A minibinder against a Sphingomonas pyridoxamine 5'-phosphate oxidase family protein

The starting design is a 90-residue minibinder that lays several helices and a connecting loop against its target, a pyridoxamine 5'-phosphate oxidase family protein from Sphingomonas. All structures and binding effects described here are computed, not measured.

Target sequence: MDAALTQEVSVEDQAARILDARRVMAISTVRPDGWPQTTIVGYANDGLTIYFIIFRSSQKFANIQHDDRISIAVGEEPRDLRHLEAVYAGAHVFEVTDLKQAEHAWRLLTHRHPNLTQFEVPDKAETALMCANCKHVSVLDYSQGIAGQKTIW

Starting design: HILSMEEILEQARNGEIQSKPIFKFHGHATPLEQQEFLKALQEIAIEQKSEELQDLLLLAVLFGAIDDEDPEYRSMNPEEQIEYSKKRDQ

Predicted complex (target, then binder):
């Protein structure tokens, strides 16, 4: 009975599907002065692991060096409530230094963003490949009714 | 080797769009130089109706690279940023 109610779609699977369907996220980082900075960033994911690229000279890179906790929102403006799909997450972020992880992330990023292959790959001297491991995930999916989805902690 | 801003802009005006020189200049420029550079590239992209340059600039924006905060603020170290915000918030 209870197992059947949760069997087919976990909150993690719902979140991953919504992330799989998008390419752009809002990311909030914490400035040294305590104010959040929110920007739009392209991403690719492997389940709830999120990869993105930023310049080392960006304010958000500096913010992450100060505090590695970030907030993420993925979703788009729905036509009406029944089409609302969103993922909100808190995550710790770090720069990918492992070669195999970097190759995996780059493949995911270029698949999600084909125009990355149209141009030469940014050098590690100027850009950082970042990995966000989601810790707190909320899923909104109102296609099944008004009540939203549950949070994983 | 980092090309100068003028060299890169000349190449772009001639229809030569090369992402690596653009990203390398941007990555090593000061925040104010970055803003000047991006504005100039955008003007060239519009004037020449260059979809390739527009795609490159869109990519740079989408990867959180470009112009993500006020350049005066970005030029400061963390301690200066804290003091700057205290003055504004008073």
């Amino acid at each position: 009975m209870d197992a059947a109610l949760t069997q087919e779609v976990s909150v993690e699977d719902q979140a991953a599907r919504i992330l799989d369907a998008r390419r752009v996220m809002a990311i909030s980082t914490v400035r040294p002065d305590g104010w959040p900075q929110t920007t739009i960033v392209g991403y690719a994911n492997d389940g709830l692991t999120i990869y993105f690229i930023i310049f080392r000279s960006s304010q958000k890179f500096a913010n992450i060096q100060h505090d590695d906790r970030i907030s993420i929102a993925v979703g788009e403006e729905p036509r009406d409530l029944r089409h609302l799909e969103a993922v909100y997450a808190g995550a710790h972020v770090f720069e990918v230094t492992d070669l195999k992880q970097a190759e995996h992330a780059w493949r995911l990023l270029t698949h999600r963003h084909p125009n990355l292959t149209q141009f030469e790959v940014p050098d590690k001297a100027e850009t950082a490949l970042m990995c966000a491991n989601c810790k707190h995930v909320s899923v909104l999916d109102y296609s099944q009714g008004i009540a939203g989805q549950k949070t994983i902690w | 080797h980092i090309l100068s801003m003028e060299e890169i802009l000349e190449q772009a005006r001639n229809g030569e769009i090369q992402s690596k020189p653009i990203f390398k200049f941007h990555g090593h420029a000061t925040p104010l130089e970055q803003q000047e550079f991006l504005k100039a590239l955008q003007e060239i992209a519009i004037e020449q109706k260059s979809e390739e340059l527009q795609d490159l600039l869109l990519l740079a924006v989408l990867f959180g690279a470009i112009d993500d905060e006020d350049p005066e603020y970005r030029s400061m170290n963390p301690e200066e940023q804290i003091e700057y915000s205290k003055k504004r918030d008073q």

Binder helices 2 and 4 cover a largely hydrophobic target surface that includes Phe55, Leu116, Phe119 and Pro122. An acidic binder loop lies against target Gln37, Gln59 and Lys60, while helices 5 and 6 meet target Arg31, Pro32 and Asp33. Each variant is made from the best design so far, called the baseline, and compared with it.

The first variant, Q34L with S85D, is predicted to bind more weakly than the baseline. Binder Gln34 in helix 3 hydrogen-bonds to target Ser57, and Ser85 in helix 6 to target Arg31 and Asp33. After the swaps the binder sits differently, with Leu34 against target Phe119 and Asp85 lacking a stable partner. Repulsion from Asp33 may contribute, but neither swap is tested alone.

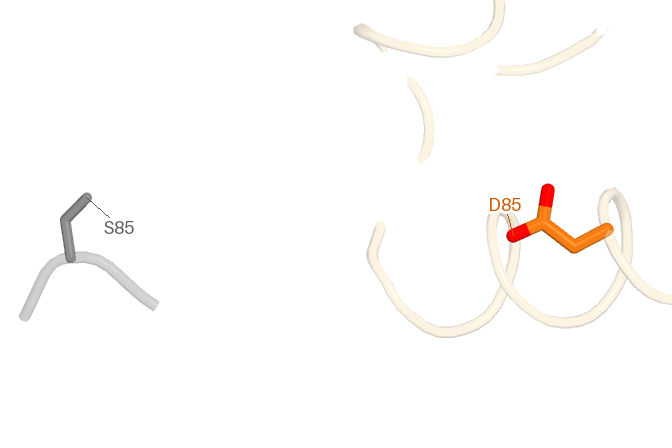
S85D, with the old binder laid onto the new pose, the old side chain gray and the new one orange; target residues, blue in other close-ups, are too distant to draw. Only one of the repeated predictions is pictured each time, with dashes for its possible hydrogen bonds; the text follows the consensus of the predictions, so the two can differ.

In the computations, L56F with S85Q weakens binding. Binder Leu56 in helix 4 rests on target Phe119, but the variant adopts another pose in which neither Phe56 nor Gln85 keeps a lasting contact. Both new side chains are larger and may fit the original arrangement poorly.

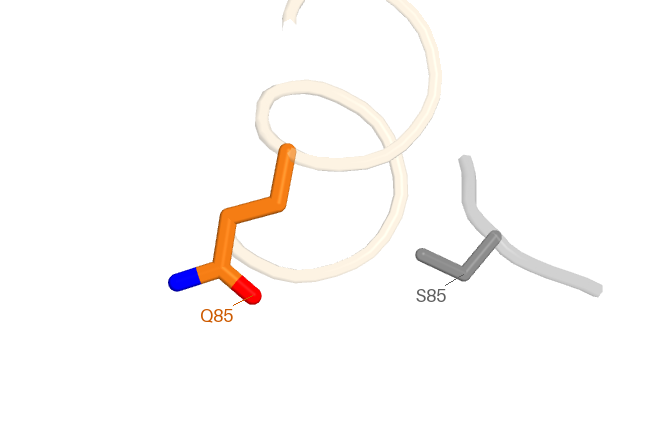
S85Q, with the old binder laid onto the new pose and no target residue near enough to draw.

Once H26Y is in the sequence, predicted affinity is higher, and this variant becomes the baseline. In helix 2, histidine and tyrosine both lie against target Phe55, and the larger ring plausibly covers it better. The binder loop also adjusts: Asp67 takes over hydrogen bonds to target Gln37 and the Gln59 backbone from Asp68, and gains a salt bridge to target Lys60.

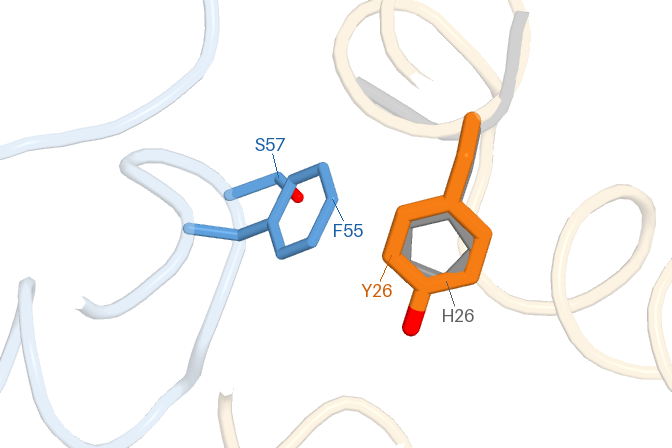
H26Y beside target Phe55 and Ser57.

With L59P, the binder likely ranks below the baseline. Binder Leu59 in helix 4 touches target Asn115, Leu116 and Phe119, whereas proline misses Leu116. Binder Glu52 and Asp55 also lose contact with Phe119. Proline lacks the backbone NH needed for helical hydrogen bonding, so it may distort this stretch of helix.

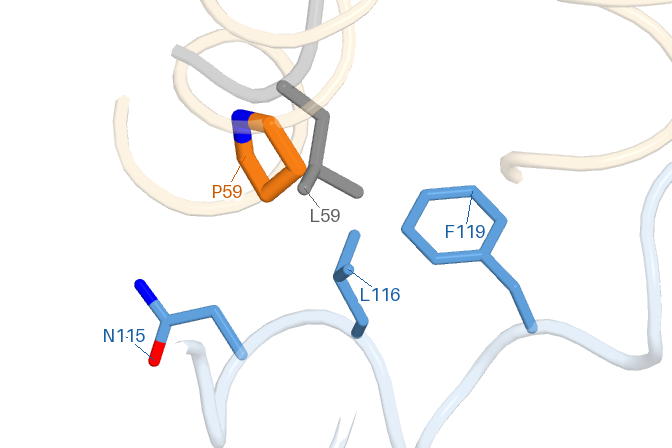
L59P beside target Asn115, Leu116 and Phe119.

When D67Y and E69K go into the binder loop, computed affinity falls sharply. Asp67's hydrogen bonds and its salt bridge to target Lys60 disappear, and the binder settles in another pose. Position 69 has no persistent contact in either this baseline or the variant. Removing two negative charges and adding a positive one probably suits the neighborhood of target Lys60 and Arg31 poorly.

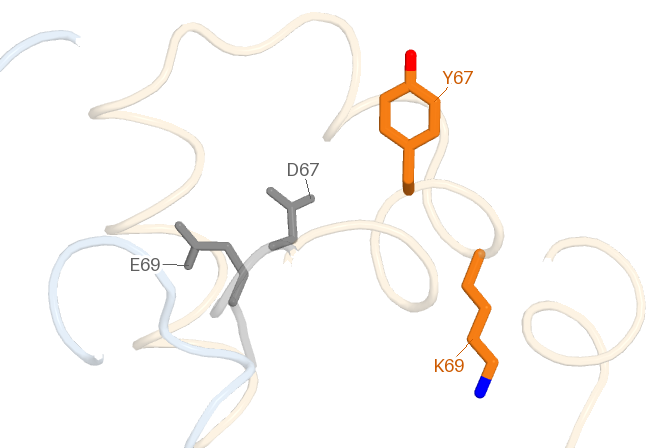
D67Y and E69K, with the old binder laid onto the new pose and no target residue near enough to draw.

Against the baseline, Q81R gives much weaker predicted binding. Binder Gln81 in helix 6 hydrogen-bonds to target Gln59, while arginine only grazes target Pro32, Gln59 and Ala62. Binder Tyr73 and Ser85 lose their hydrogen bonds to target Arg31, and binder Pro78 leaves Pro32. A long, positive side chain near Arg31 seems to unsettle the whole patch.

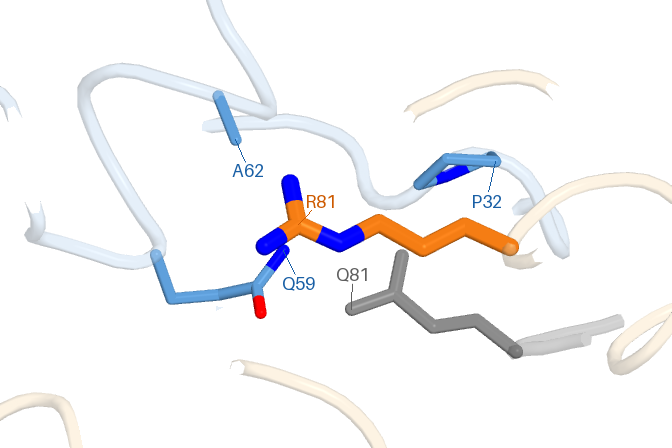
Q81R beside target Pro32, Gln59 and Ala62.

R74F with Q81F is predicted to weaken binding greatly. In the baseline, binder Arg74 in helix 5 hydrogen-bonds to the backbone of target Ser57, and Gln81 to target Gln59. A phenylalanine side chain can make neither bond, but the variant cannot be placed reliably on the target, so no new contacts are available to explain the result.

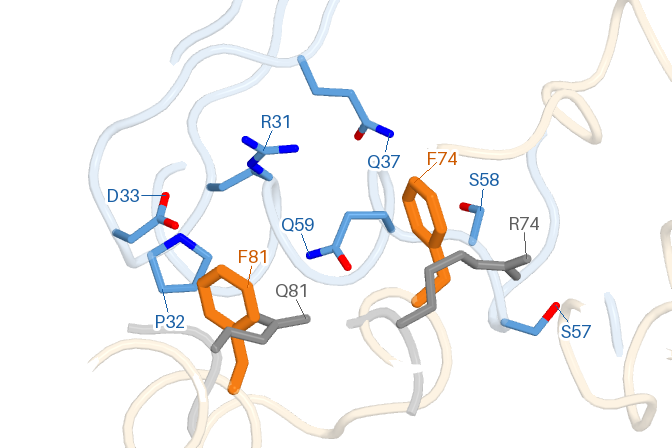
R74F and Q81F with target residues including Arg31, Pro32, Ser57 and Gln59.

Once R74M and S85V are in place, affinity is expected to be higher, and both swaps carry forward. Binder Met74 trades the bond to target Ser57 for packing against Ser58. Val85 stays against target Asp33 but gives up serine's hydrogen bonds, and binder Asp89 loses its bond to target Trp35. These polar contacts appear dispensable, and nonpolar packing may compensate, although the gain cannot be assigned to either swap.

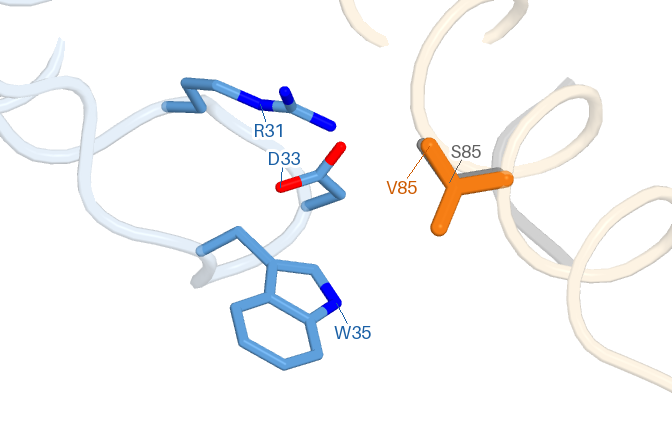
S85V beside target Arg31, Asp33 and Trp35.

With E52Y and I82Y, the binder likely ranks far below the baseline. Binder Glu52 in helix 4 lies against target Phe119, and Ile82 in helix 6 against target Pro32 and Asp33. The variant binds in another modelled pose, with neither tyrosine steadily engaged. One or both rings may be too bulky for these sites.

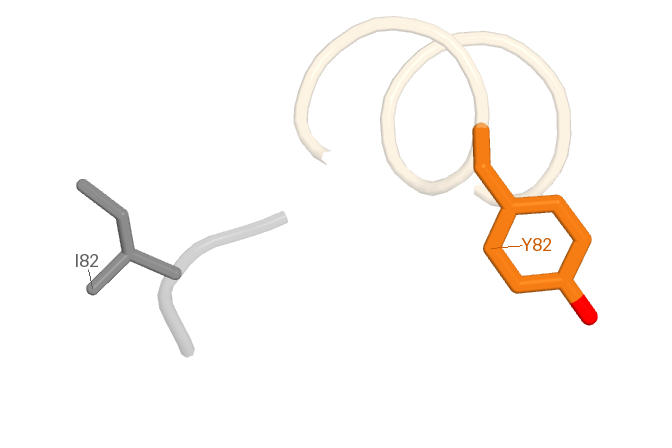
I82Y, with the old binder laid onto the new pose and no target residue near enough to draw.

When L59H and P78F enter the binder, predicted affinity drops steeply. Binder Leu59's contacts with target Leu116 and Phe119 are lost, as is that of Pro78 in helix 6 with target Pro32. In the new pose, His59 touches target Ile40 and bonds to its backbone, while Phe78 meets target Arg23. Together with L59P, this suggests that the site prefers leucine's hydrophobic reach, though P78F may share responsibility.

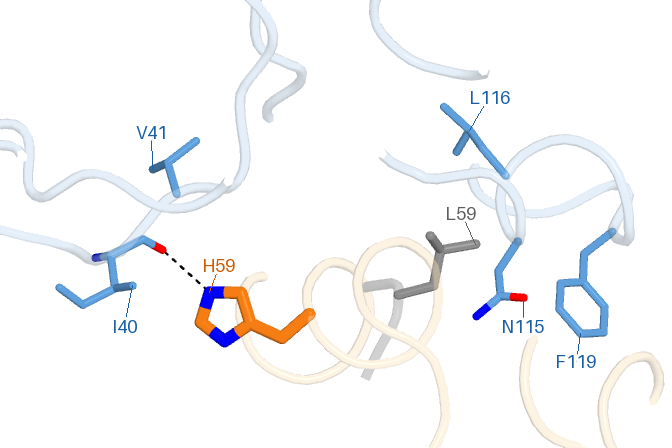
L59H with target Ile40, Val41, Asn115, Leu116 and Phe119.

Compared with the baseline, I82V is about equivalent in predicted binding, and it is not carried forward. Valine touches target Pro32 and Asp33 just as isoleucine does, so the extra carbon seems to add little at this binder position.

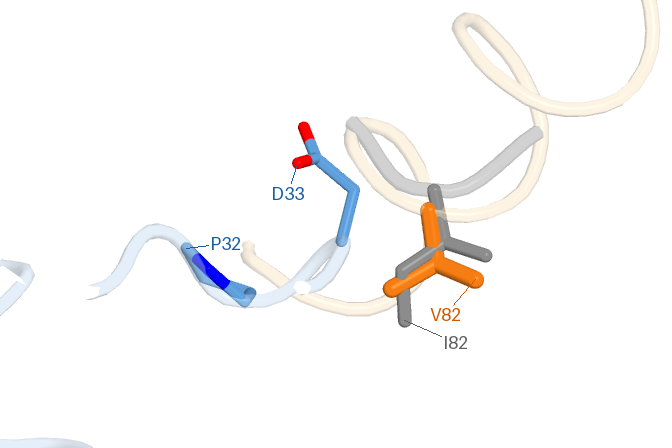
I82V beside target Pro32 and Asp33.

In the computations, H28Y with Y73E weakens binding severely. In helix 2, binder Tyr28 still touches target Glu126 but lacks histidine's hydrogen bond to it. In helix 5, Tyr73 hydrogen-bonds to target Arg31 and Asp33 and lies against both and Gln59, and Glu73 retains none of this. The pose shifts, separating binder Phe23 from target Phe55 and binder Val85 from Asp33. Losing Tyr73's ring and hydroxyl is a plausible cause, but that swap is not isolated.

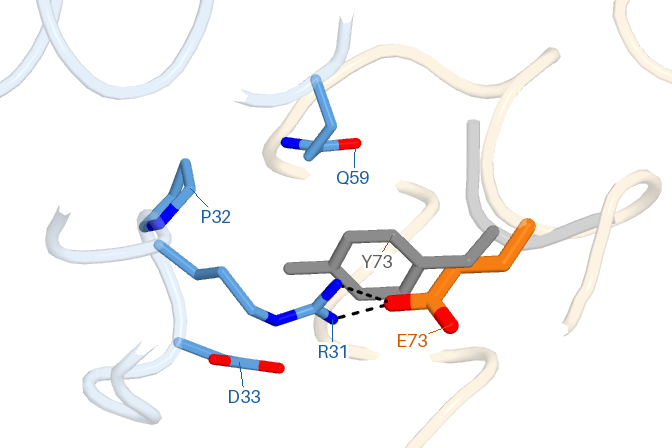
Y73E with target Arg31, Pro32, Asp33 and Gln59.

Once D68P is in the binder loop, modelled affinity is lower. Asp68 hydrogen-bonds to target Gln37 in this baseline, whereas proline rests on target Thr39, and binder Glu69 gains contact with target Arg31. The new packing apparently does not make up for the lost bond and charge, or for a more constrained backbone.

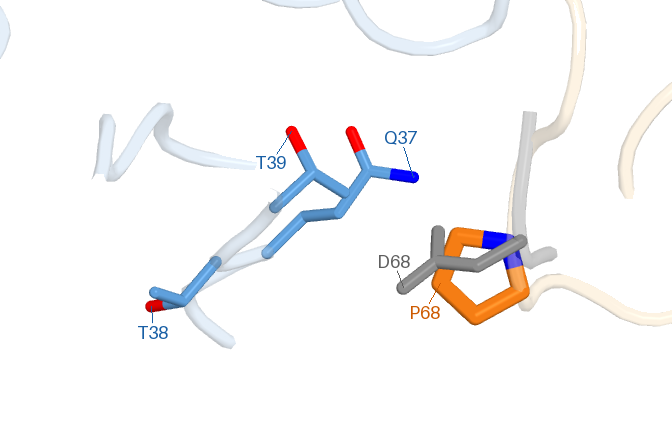
D68P beside target Gln37, Thr38 and Thr39.

With A60F and D67E, the binder likely ranks above the baseline, and both swaps are kept. Binder Ala60 in helix 4 has no regular partner, but Phe60 reaches target Phe55. Glu67 preserves aspartate's hydrogen bonds to target Gln37 and the backbones of Gln59 and Lys60, and adds packing against Thr39 and Lys60 and a salt bridge to Lys60. Nearby, binder Leu59, Leu62 and Phe63 gain contacts with target Asn115, His113 and Phe55, respectively. Fuller aromatic packing and the longer acid's reach could each contribute.

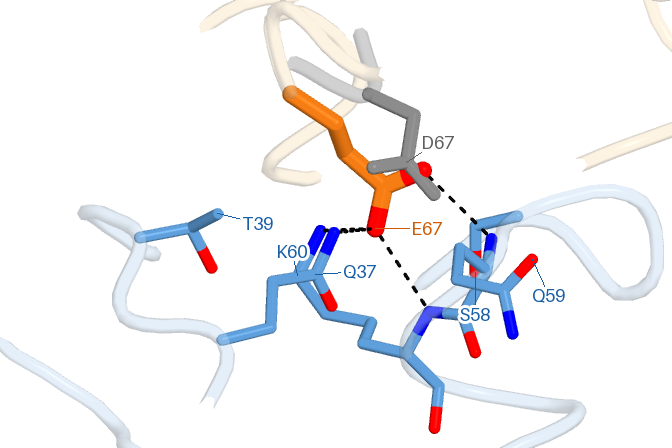
D67E beside target Gln37, Thr39, Ser58, Gln59 and Lys60.

When Y26H restores the original histidine, predicted affinity falls a long way, and tyrosine stays. Binder Tyr26 lies against target Phe55, but His26 only brushes target Glu126. The pose shifts, and binder Ser19 and Lys20 lose their hold on the target loop at Phe119 and Glu120. Histidine does reach Phe55 in the starting design, so the intervening swaps may have made helix 2 more dependent on tyrosine.

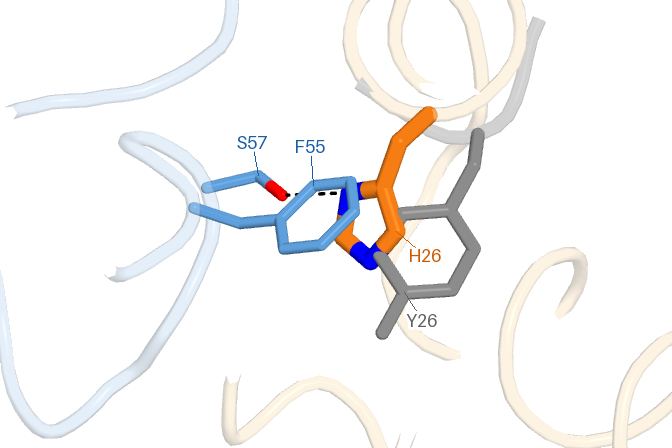
Y26H with target Phe55 and Ser57.

The best design overall carries H26Y, A60F, D67E, R74M and S85V. It is predicted to bind far better than the starting design, and its interface is modelled with confidence.

Final design: HILSMEEILEQARNGEIQSKPIFKFYGHATPLEQQEFLKALQEIAIEQKSEELQDLLLLFVLFGAIEDEDPEYMSMNPEEQIEYVKKRDQ

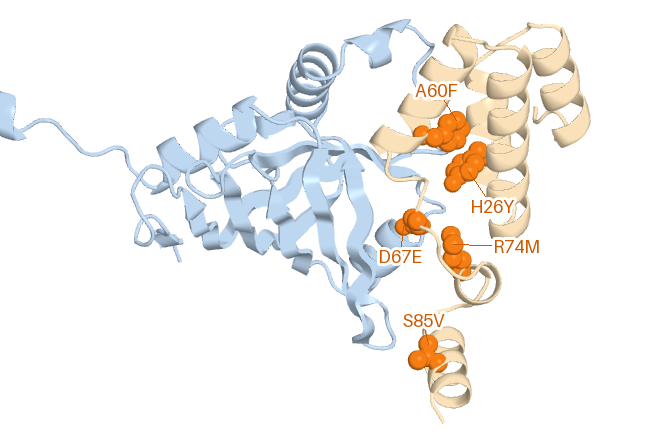
The final complex, with the target pale blue, the binder pale orange and the side chains that differ from the start shown as orange spheres.

The predictions favor a binder that meets target Phe55 with aromatic side chains, here Tyr26, Phe60 and Phe63, of which only Tyr26 is supported by single swaps. They favor leucine at binder position 59 against target Leu116 and Phe119, with Leu56 alongside. Near target Gln37 and Lys60 they favor an acidic loop, with glutamate at 67 and aspartate at 68.

Around target Arg31, Pro32, Asp33 and Gln59, the favored binder keeps the hydrogen bonds of Tyr73 and Gln81 and a compact branched side chain, isoleucine or valine, at 82. Nonpolar Met74 and Val85 are favored as a pair. The predictions argue against proline at 59 or 68, arginine at 81 and histidine at 26. Less certainly, because those swaps come in pairs, they also argue against stripping the loop's negative charge, glutamate at 73, aspartate or glutamine at 85, and large rings in helix 6 at 78, 81 or 82.